Interviewer: The target is a glycosyltransferase family 2 protein from Erysipelotrichaceae, possibly a single domain of it: MALSESGVSVLIPAYNAADYIDKTLQSVIDQQYDDYEIVIVDDGSSDTTIRVIESWKKRYPQKFIIKTQKNSGVSATRNTLLSLARKKYFTFLDSDDYLDN

The starting binder is a nanobody: QVQLQESGGGLVQPGGSLRLSCAASGSISSIDRMGWYRQAPGKQREPVAISISEDRTAYAEPVKGRFTISRDNAQNKVYLQMNSLKPEDTAVYYCWLKLSEGGPESWGQGTQVTVSS

The predicted pose of the binder on its target:
């Protein structure tokens, strides 16, 4: 994976998050900065989380890195997120939380 | 089995510096990544700085520009240079490593860092 020189990877672990992840992702997309990426790892959801996430990537293909894994728990999911991150800085955002302005 | 031993914690005033060290020993096959997590009172343990490879590091945004991770693969050590310390950096700092992809992770016992005037 290529290292980016600056910017922020927003790291979102997702598990059965279909009902609330839209607000979370909208809050990140509403940011004015161009120097970020959204990394989402679906931890083997049984609801429609994967389909919701894929619809966001269709709308903003340059912003998203998405991976699905067999359910392994939040600690393993966070490690996978860090492995996919390409920006020098990171912040975690829970799939039921959101960023302000 | 891998054992991690941290050192270098302590009490420091705001604006000060500390250097944490961690030595890994035991049955070390191939280290995928090493780094530092921290846990402040009443909070969840969070990653601070991760050395993914000799050429790639990632930092949590709150430590941007103040913390530097480095590693010595020959001696299986990782370091965290912490500059411009703030009271919000007060936490127990844990050394962490993960052996090759899919391998187990290991944790140190933690070293206390306290930033207070």
């Amino acid at each position: 994976m290529a290292l980016s020189e600056s910017g922020v990877s927003v790291l979102i672990p997702a598990y059965n998050a279909a009902d609330y992840i839209d607000k979370t992702l909208q809050s990140v997309i509403d940011q004015q900065y161009d120097d970020y990426e959204i990394v989402i790892v679906d931890d083997g959801s049984s609801d429609t989380t994967i389909r919701v996430i894929e619809s966001w990537k269709k709308r903003y293909p340059q912003k998203f890195i998405i991976k699905t894994q067999k359910n392994s728990g939040v600690s393993a999911t966070r490690n996978t997120l860090l492995s996919l991150a390409r920006k020098k800085y990171f912040t975690f955002l829970d799939s039921d939380d959101y960023l302000d302005n | 089995q891998v054992q991690l031993q941290e050192s270098g914690g302590g009490l420091v005033q705001p604006g000060g510096s500390l250097r944490l060290s961690c030595a890994a020993s035991g049955s070390i096959s191939s280290i995928d990544r090493m780094g530092w997590y921290r846990q402040a009172p009443g909070k969840q343990r969070e990653p601070v700085a991760i050395s993914i490879s000799e050429d790639r590091t990632a930092y949590a945004e709150p430590v941007k520009g103040r913390f530097t991770i480095s590693r010595d693969n020959a001696q299986n050590k990782v370091y965290l240079q912490m500059n411009s310390l703030k009271p919000e950096d007060t936490a127990v700092y844990y050394c962490w490593l993960k052996l090759s992809e899919g391998g187990p992770e290991s944790w140190g016992q933690g070293t206390q860092v306290t930033v207070s005037s």

What does the site look like?

Designer: The target offers a helix running through S75, N79, L82 and S83, a loop from A85 to K88, and a strand carrying Y89, F90 and F92. Binder Y59 and E61 pair with the backbone around that strand, P47 rests on target L82, F90 and F92, and CDR1 and CDR3 reach the helix. Numbering is sequential along each chain, not by an antibody scheme. All structures and binding effects here are computed, not measured.

Interviewer: The first trial is R56Y, in CDR2, where the arginine hydrogen-bonds to the backbone of target A85. How would it fare against the starting design, our baseline?

Designer: Likely worse. No reliable binding pose emerges. A stiff ring may be unable to reach that backbone as the flexible arginine does.

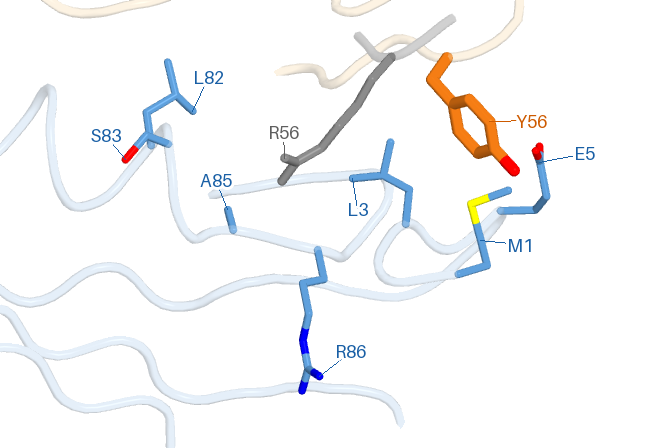
R56Y near target L82, S83, A85 and R86, with the old side chain gray, the new one orange and target residues blue. Here and below, any dashes link polar atoms that lie close in one sampled model; a bond that most other predictions lack is treated as absent in the text.

Interviewer: Binder Y59, also in CDR2, makes backbone hydrogen bonds with target K88 and F90 and lies against K88 and Y89. Where does Y59G land?

Designer: Below the baseline, with an uncertain predicted pose. Glycine keeps the backbone groups, but it loses the ring's packing and probably loosens the strand pairing.

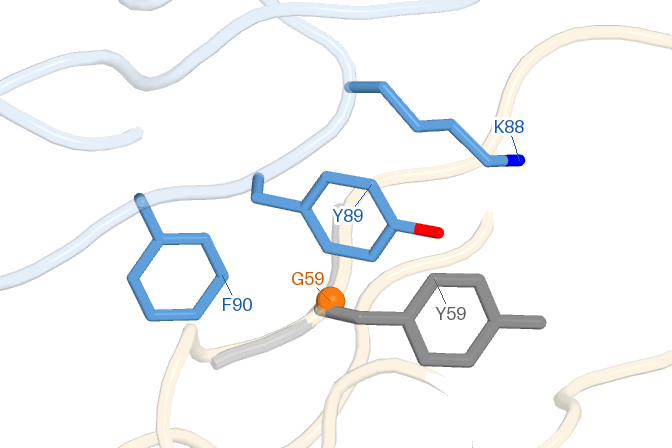
Y59G beside target K88, Y89 and F90.

Interviewer: What is expected of R56E, which reverses the charge of the residue bonded to target A85?

Designer: Probably diminished binding, and the model cannot place it convincingly. Glutamate has no hydrogen to donate to a backbone carbonyl, which may matter in this design.

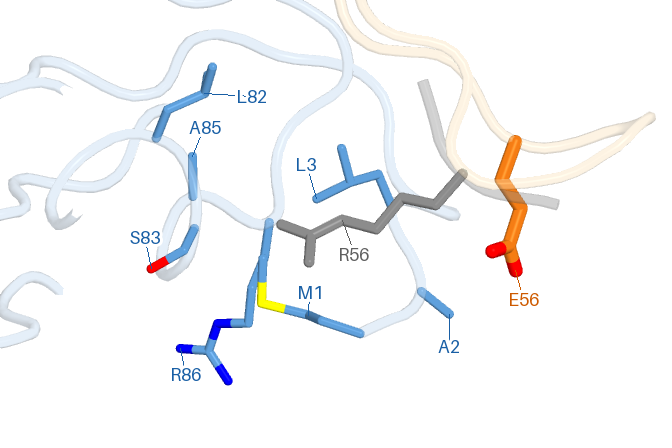
R56E near target L82, S83, A85 and R86.

Interviewer: Say we make the swap I50T, at a CDR2 residue with no consistent target contact. Gain or loss?

Designer: A predicted loss, with no dependable pose. The contacts don't explain it, though isoleucine might support the binder's own surface.

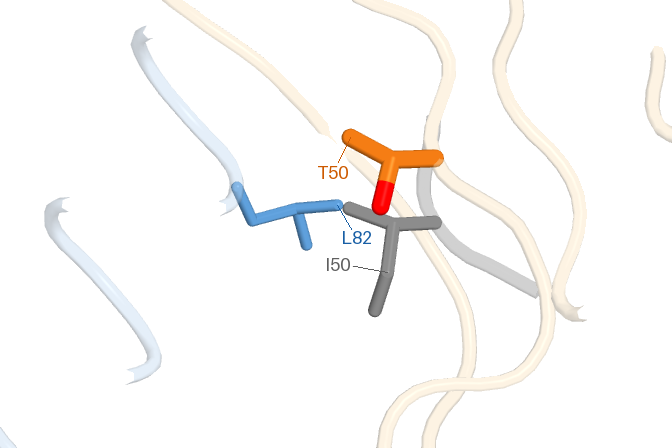
I50T near target L82.

Interviewer: Binder R33 in CDR1 rests on target S83, R56 bonds to A85, and Y59 pairs with the strand. Is combining R33Y, R56F and Y59N likely to hurt?

Designer: Yes, it likely does, and the docking is uncertain. Three contacting residues change together, so none can be singled out.

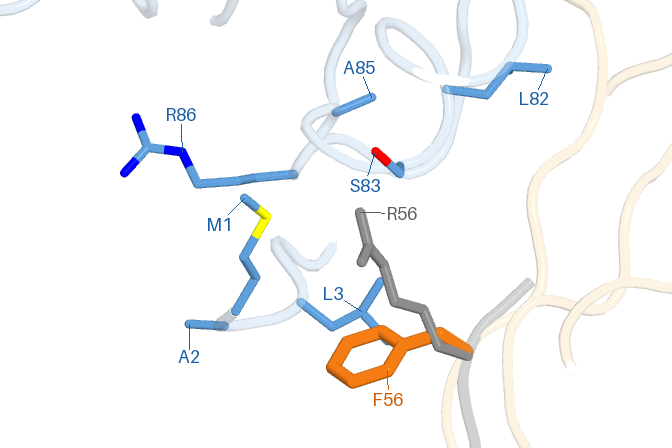
R56F near target L82, S83, A85 and R86, with the variant overlaid on the baseline pose.

Interviewer: How would I50V, D55V and Y59F fare together? Of these CDR2 residues, only Y59 holds steady contacts, at target K88 to F90.

Designer: Likely worse, with no trustworthy pose. Phenylalanine keeps the ring, but with two other swaps present we can't conclude that the tyrosine hydroxyl matters.

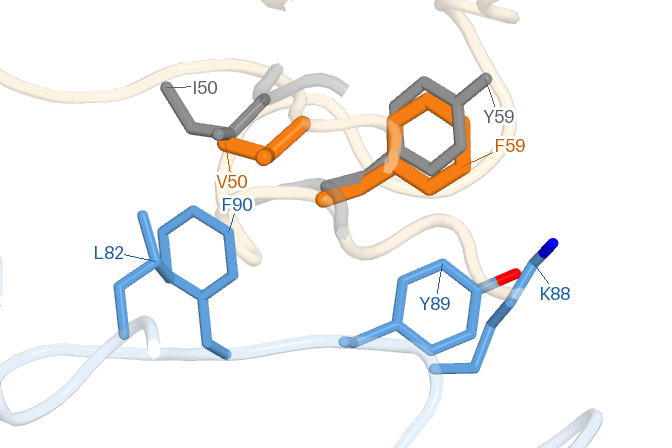
Y59F and I50V near target L82, K88, Y89 and F90.

Interviewer: Where does Y59V alone land, replacing the ring that lies on target K88 and Y89?

Designer: Below the baseline in the predictions, without a settled pose. Valine suits strands, yet it fares poorly as glycine does, suggesting that the larger side chain contributes alongside the backbone bonds.

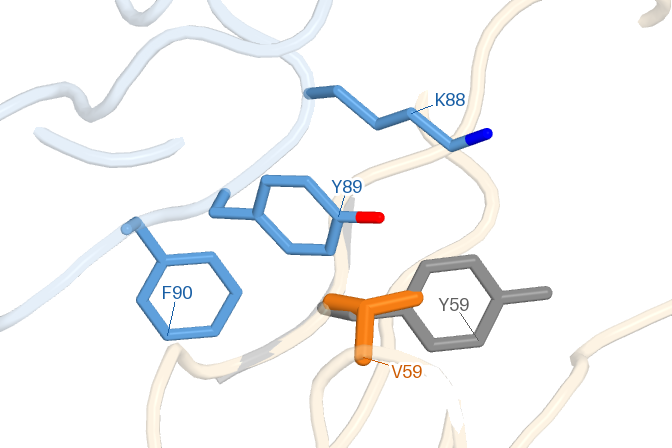
Y59V beside target K88, Y89 and F90.

Interviewer: Binder A58 in CDR2 touches target F90. In CDR3, K98 has no steady partner and E105 hydrogen-bonds to target N79. What is expected of A58W, K98S and E105S together?

Designer: Probably diminished binding, and no clear pose. Tryptophan could crowd F90, or serine could fall short of N79, but this trial can't separate them.

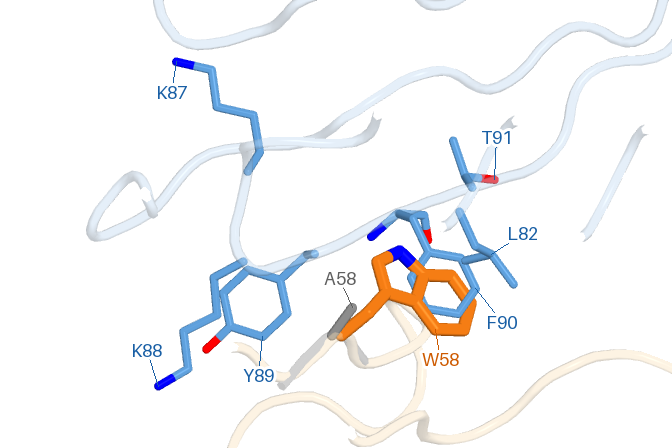
A58W near target L82, K88 and F90, with the variant overlaid on the baseline pose.

Interviewer: Say we make only E105L, replacing that partner of target N79. Gain or loss?

Designer: A predicted loss, with the placement in doubt. Leucine's side chain cannot hydrogen-bond, so this spot seems to prefer a polar group.

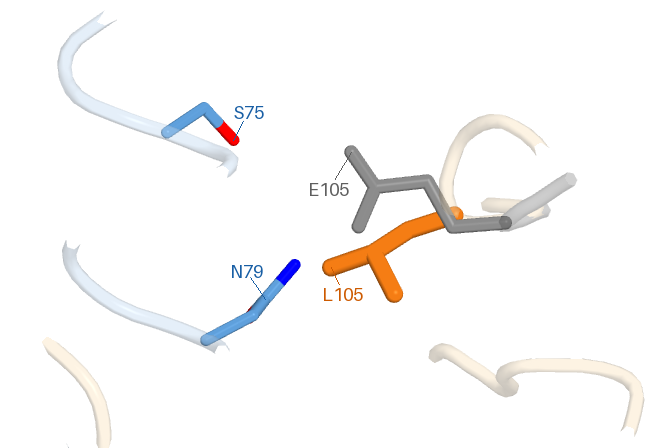
E105L near target S75 and N79, with the variant overlaid on the baseline pose.

Interviewer: Binder I52 in CDR2 has no regular contact with the target. Is I52K likely to hurt?

Designer: No, it should actually help, and it becomes the baseline. Lysine hydrogen-bonds to the backbone of target L82 and A85. A helix's end exposes carbonyl oxygens, and a long side chain with a positive tip is well suited to cap them.

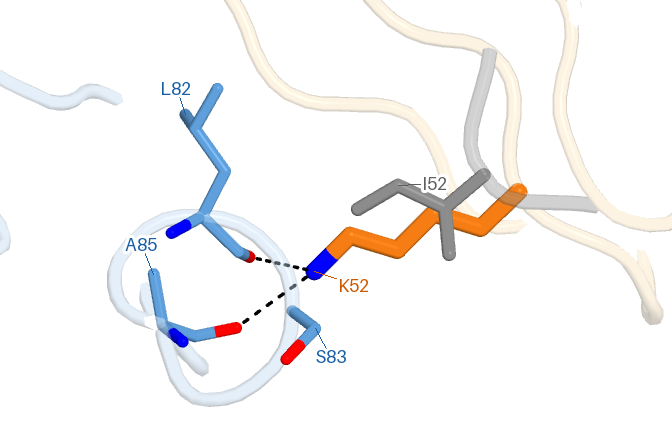
I52K beside target L82, S83 and A85.

Interviewer: How would K52T with E105Y fare, replacing the residues bonded to that backbone and to target N79?

Designer: Likely far worse, with no credible pose. Threonine is probably too short to cap the helix, although the tyrosine may share the blame.

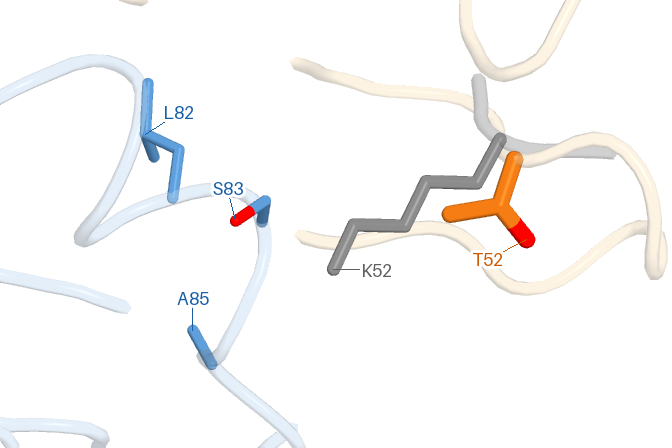
K52T beside target L82, S83 and A85.

Interviewer: Binder T57 in CDR2 hydrogen-bonds to target K88 in this baseline. Where does T57Q land?

Designer: Above it, by prediction, so the swap is kept. Glutamine only grazes K88, so the contacts don't account for the gain.

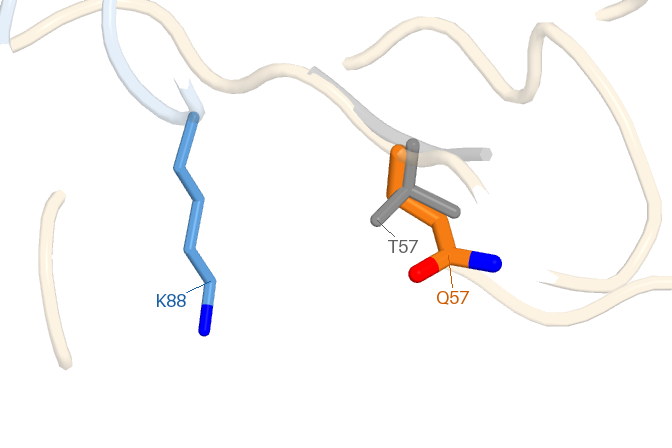
T57Q beside target K88.

Interviewer: Binder R33 now just brushes target S83, and A58 sits against F90. What is expected of R33M with A58L?

Designer: Probably much improved binding, and both carry forward. Methionine packs against target L82 and S83, leucine keeps the F90 contact, and binder K52 adds packing and a backbone hydrogen bond at S83. The pair plausibly covers the hydrophobic patch of L82 and F90 better, though the credit can't be divided.

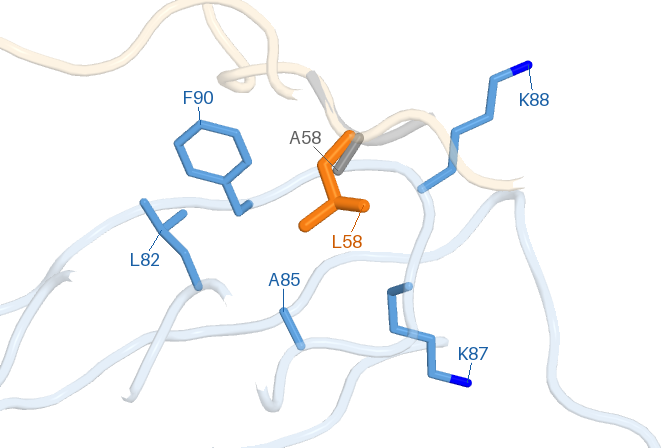
A58L near target L82, A85, K88 and F90.

Interviewer: Say we make D55G, K98L and E101L. Binder K98 skims target N79, while D55 and CDR3's E101 have no stable contacts. Gain or loss?

Designer: A predicted gain, and all three join the baseline. L98 settles against target N79, and L101 against N79, T80 and S83, while G55 stays out of contact. Binder R56 now leans on target R86, L58 reaches L82, and E105 bonds to S75. Leucines may cover this helix face at less cost than charged residues, which must shed water, but no swap is tested alone.

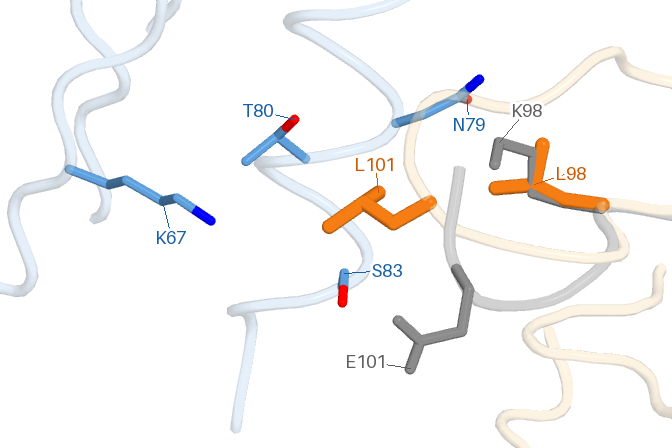
E101L and K98L near target N79, T80 and S83, with the old binder overlaid on the new pose.

Interviewer: Binder K52 caps the helix, L58 touches target L82 and F90, and L101 covers N79, T80 and S83. Are K52G, L58Y and L101F together likely to hurt?

Designer: Yes, likely a great deal, and no convincing pose remains. Glycine removes the capping group, and the two rings may fit poorly where the leucines sit. Any of these could contribute.

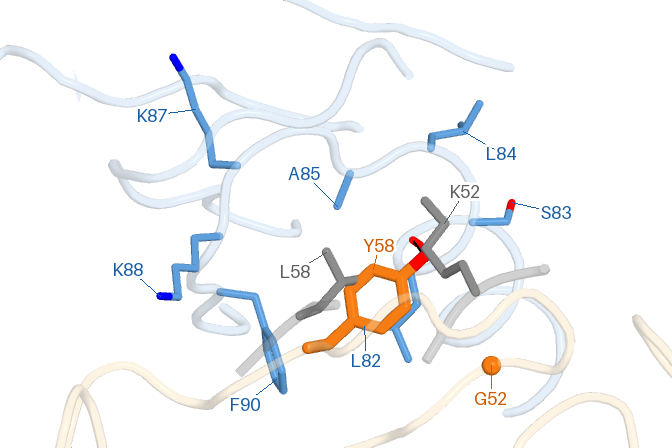
L58Y and K52G near target L82, S83, A85 and F90.

Interviewer: How would R56T fare, with the arginine now resting on target R86?

Designer: Likely on par, so the baseline stays. Threonine makes no lasting contact, while binder L58 picks up target A85. The earlier losses at 56 come from a design without K52, so perhaps lysine's bond to A85 makes the arginine dispensable, or threonine is simply easier to accommodate.

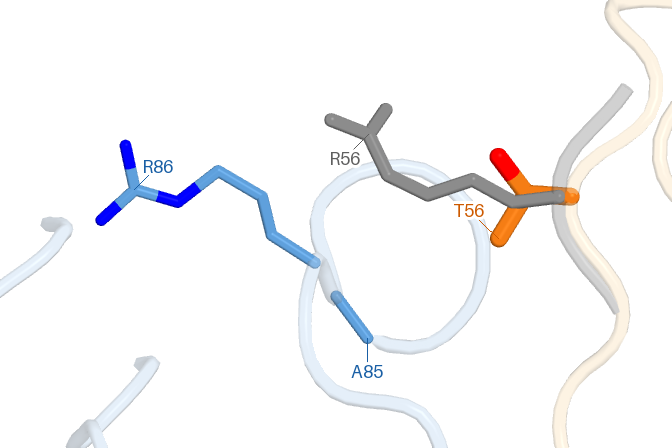
R56T near target A85 and R86.

Interviewer: Where does E105D land, shortening the residue bonded to target S75?

Designer: On par in the predictions, and it isn't kept. Aspartate bonds to target N79 instead. Either acid apparently finds a polar partner, which leucine could not.

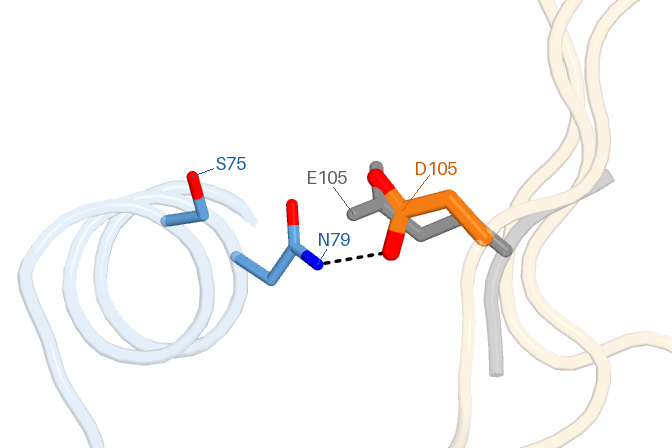
E105D near target S75 and N79.

Interviewer: Binder M33 covers target L82 and S83, K52 bonds to the backbone of L82, S83 and A85, and L98 meets N79. What is expected of M33S, K52V and L98N?

Designer: Probably much diminished binding. None of the new residues keeps a steady contact. Binder L58 also loses target L82, L101 loses N79, and R56 leaves R86. Some starting contacts return, Y37 to target N79, P47 to L82 and R56 to A85, but they don't seem to make up for the lost cap and packing.

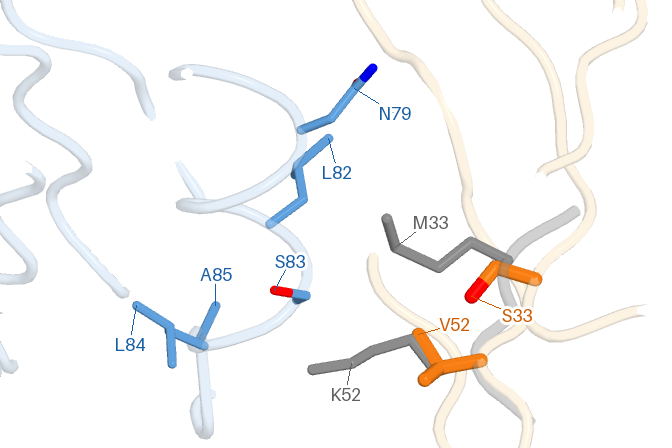
K52V and M33S near target L82, S83 and A85.

Interviewer: Say we make L98W, enlarging the residue on target N79. Gain or loss?

Designer: No real change is predicted, so leucine stays. Tryptophan reaches target N79 and S83, but binder L101 loses both. The two positions appear to compete for one surface.

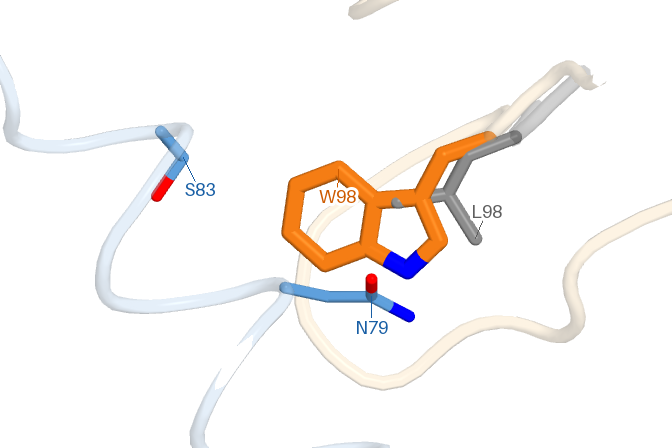
L98W beside target N79 and S83.

Interviewer: Which design is best overall?

Designer: The one carrying R33M, I52K, D55G, T57Q, A58L, K98L and E101L. It is predicted to bind far better than the start, with a confidently modelled interface: QVQLQESGGGLVQPGGSLRLSCAASGSISSIDMMGWYRQAPGKQREPVAISKSEGRQLYAEPVKGRFTISRDNAQNKVYLQMNSLKPEDTAVYYCWLLLSLGGPESWGQGTQVTVSS

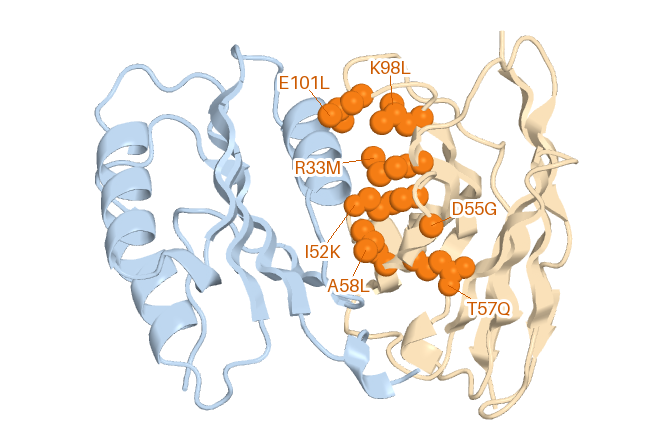
The final complex, with the target pale blue, the binder pale orange and side chains that differ from the start as orange spheres.

Interviewer: What does this target want from a binder?

Designer: The predictions favor backbone pairing with target K88 and F90 through binder Y59 and E61, with the tyrosine ring retained, and a lysine at 52 to cap the helix. They favor medium-sized hydrophobic residues around target L82, S83 and F90, as with M33 and L58, and leucines at 98 and 101 along the helix, though those gains come in groups. Position 105 does well with either acid near target S75 or N79, and Q57 is preferred for unclear reasons.

They disfavor small residues at 59, threonine at 50, leucine at 105 and, at least in the starting design, tyrosine or glutamate at 56. Every combination that removes K52 fares far worse. Both that put a large ring at 58 also lose ground, and extra bulk at 98 brings no predicted benefit.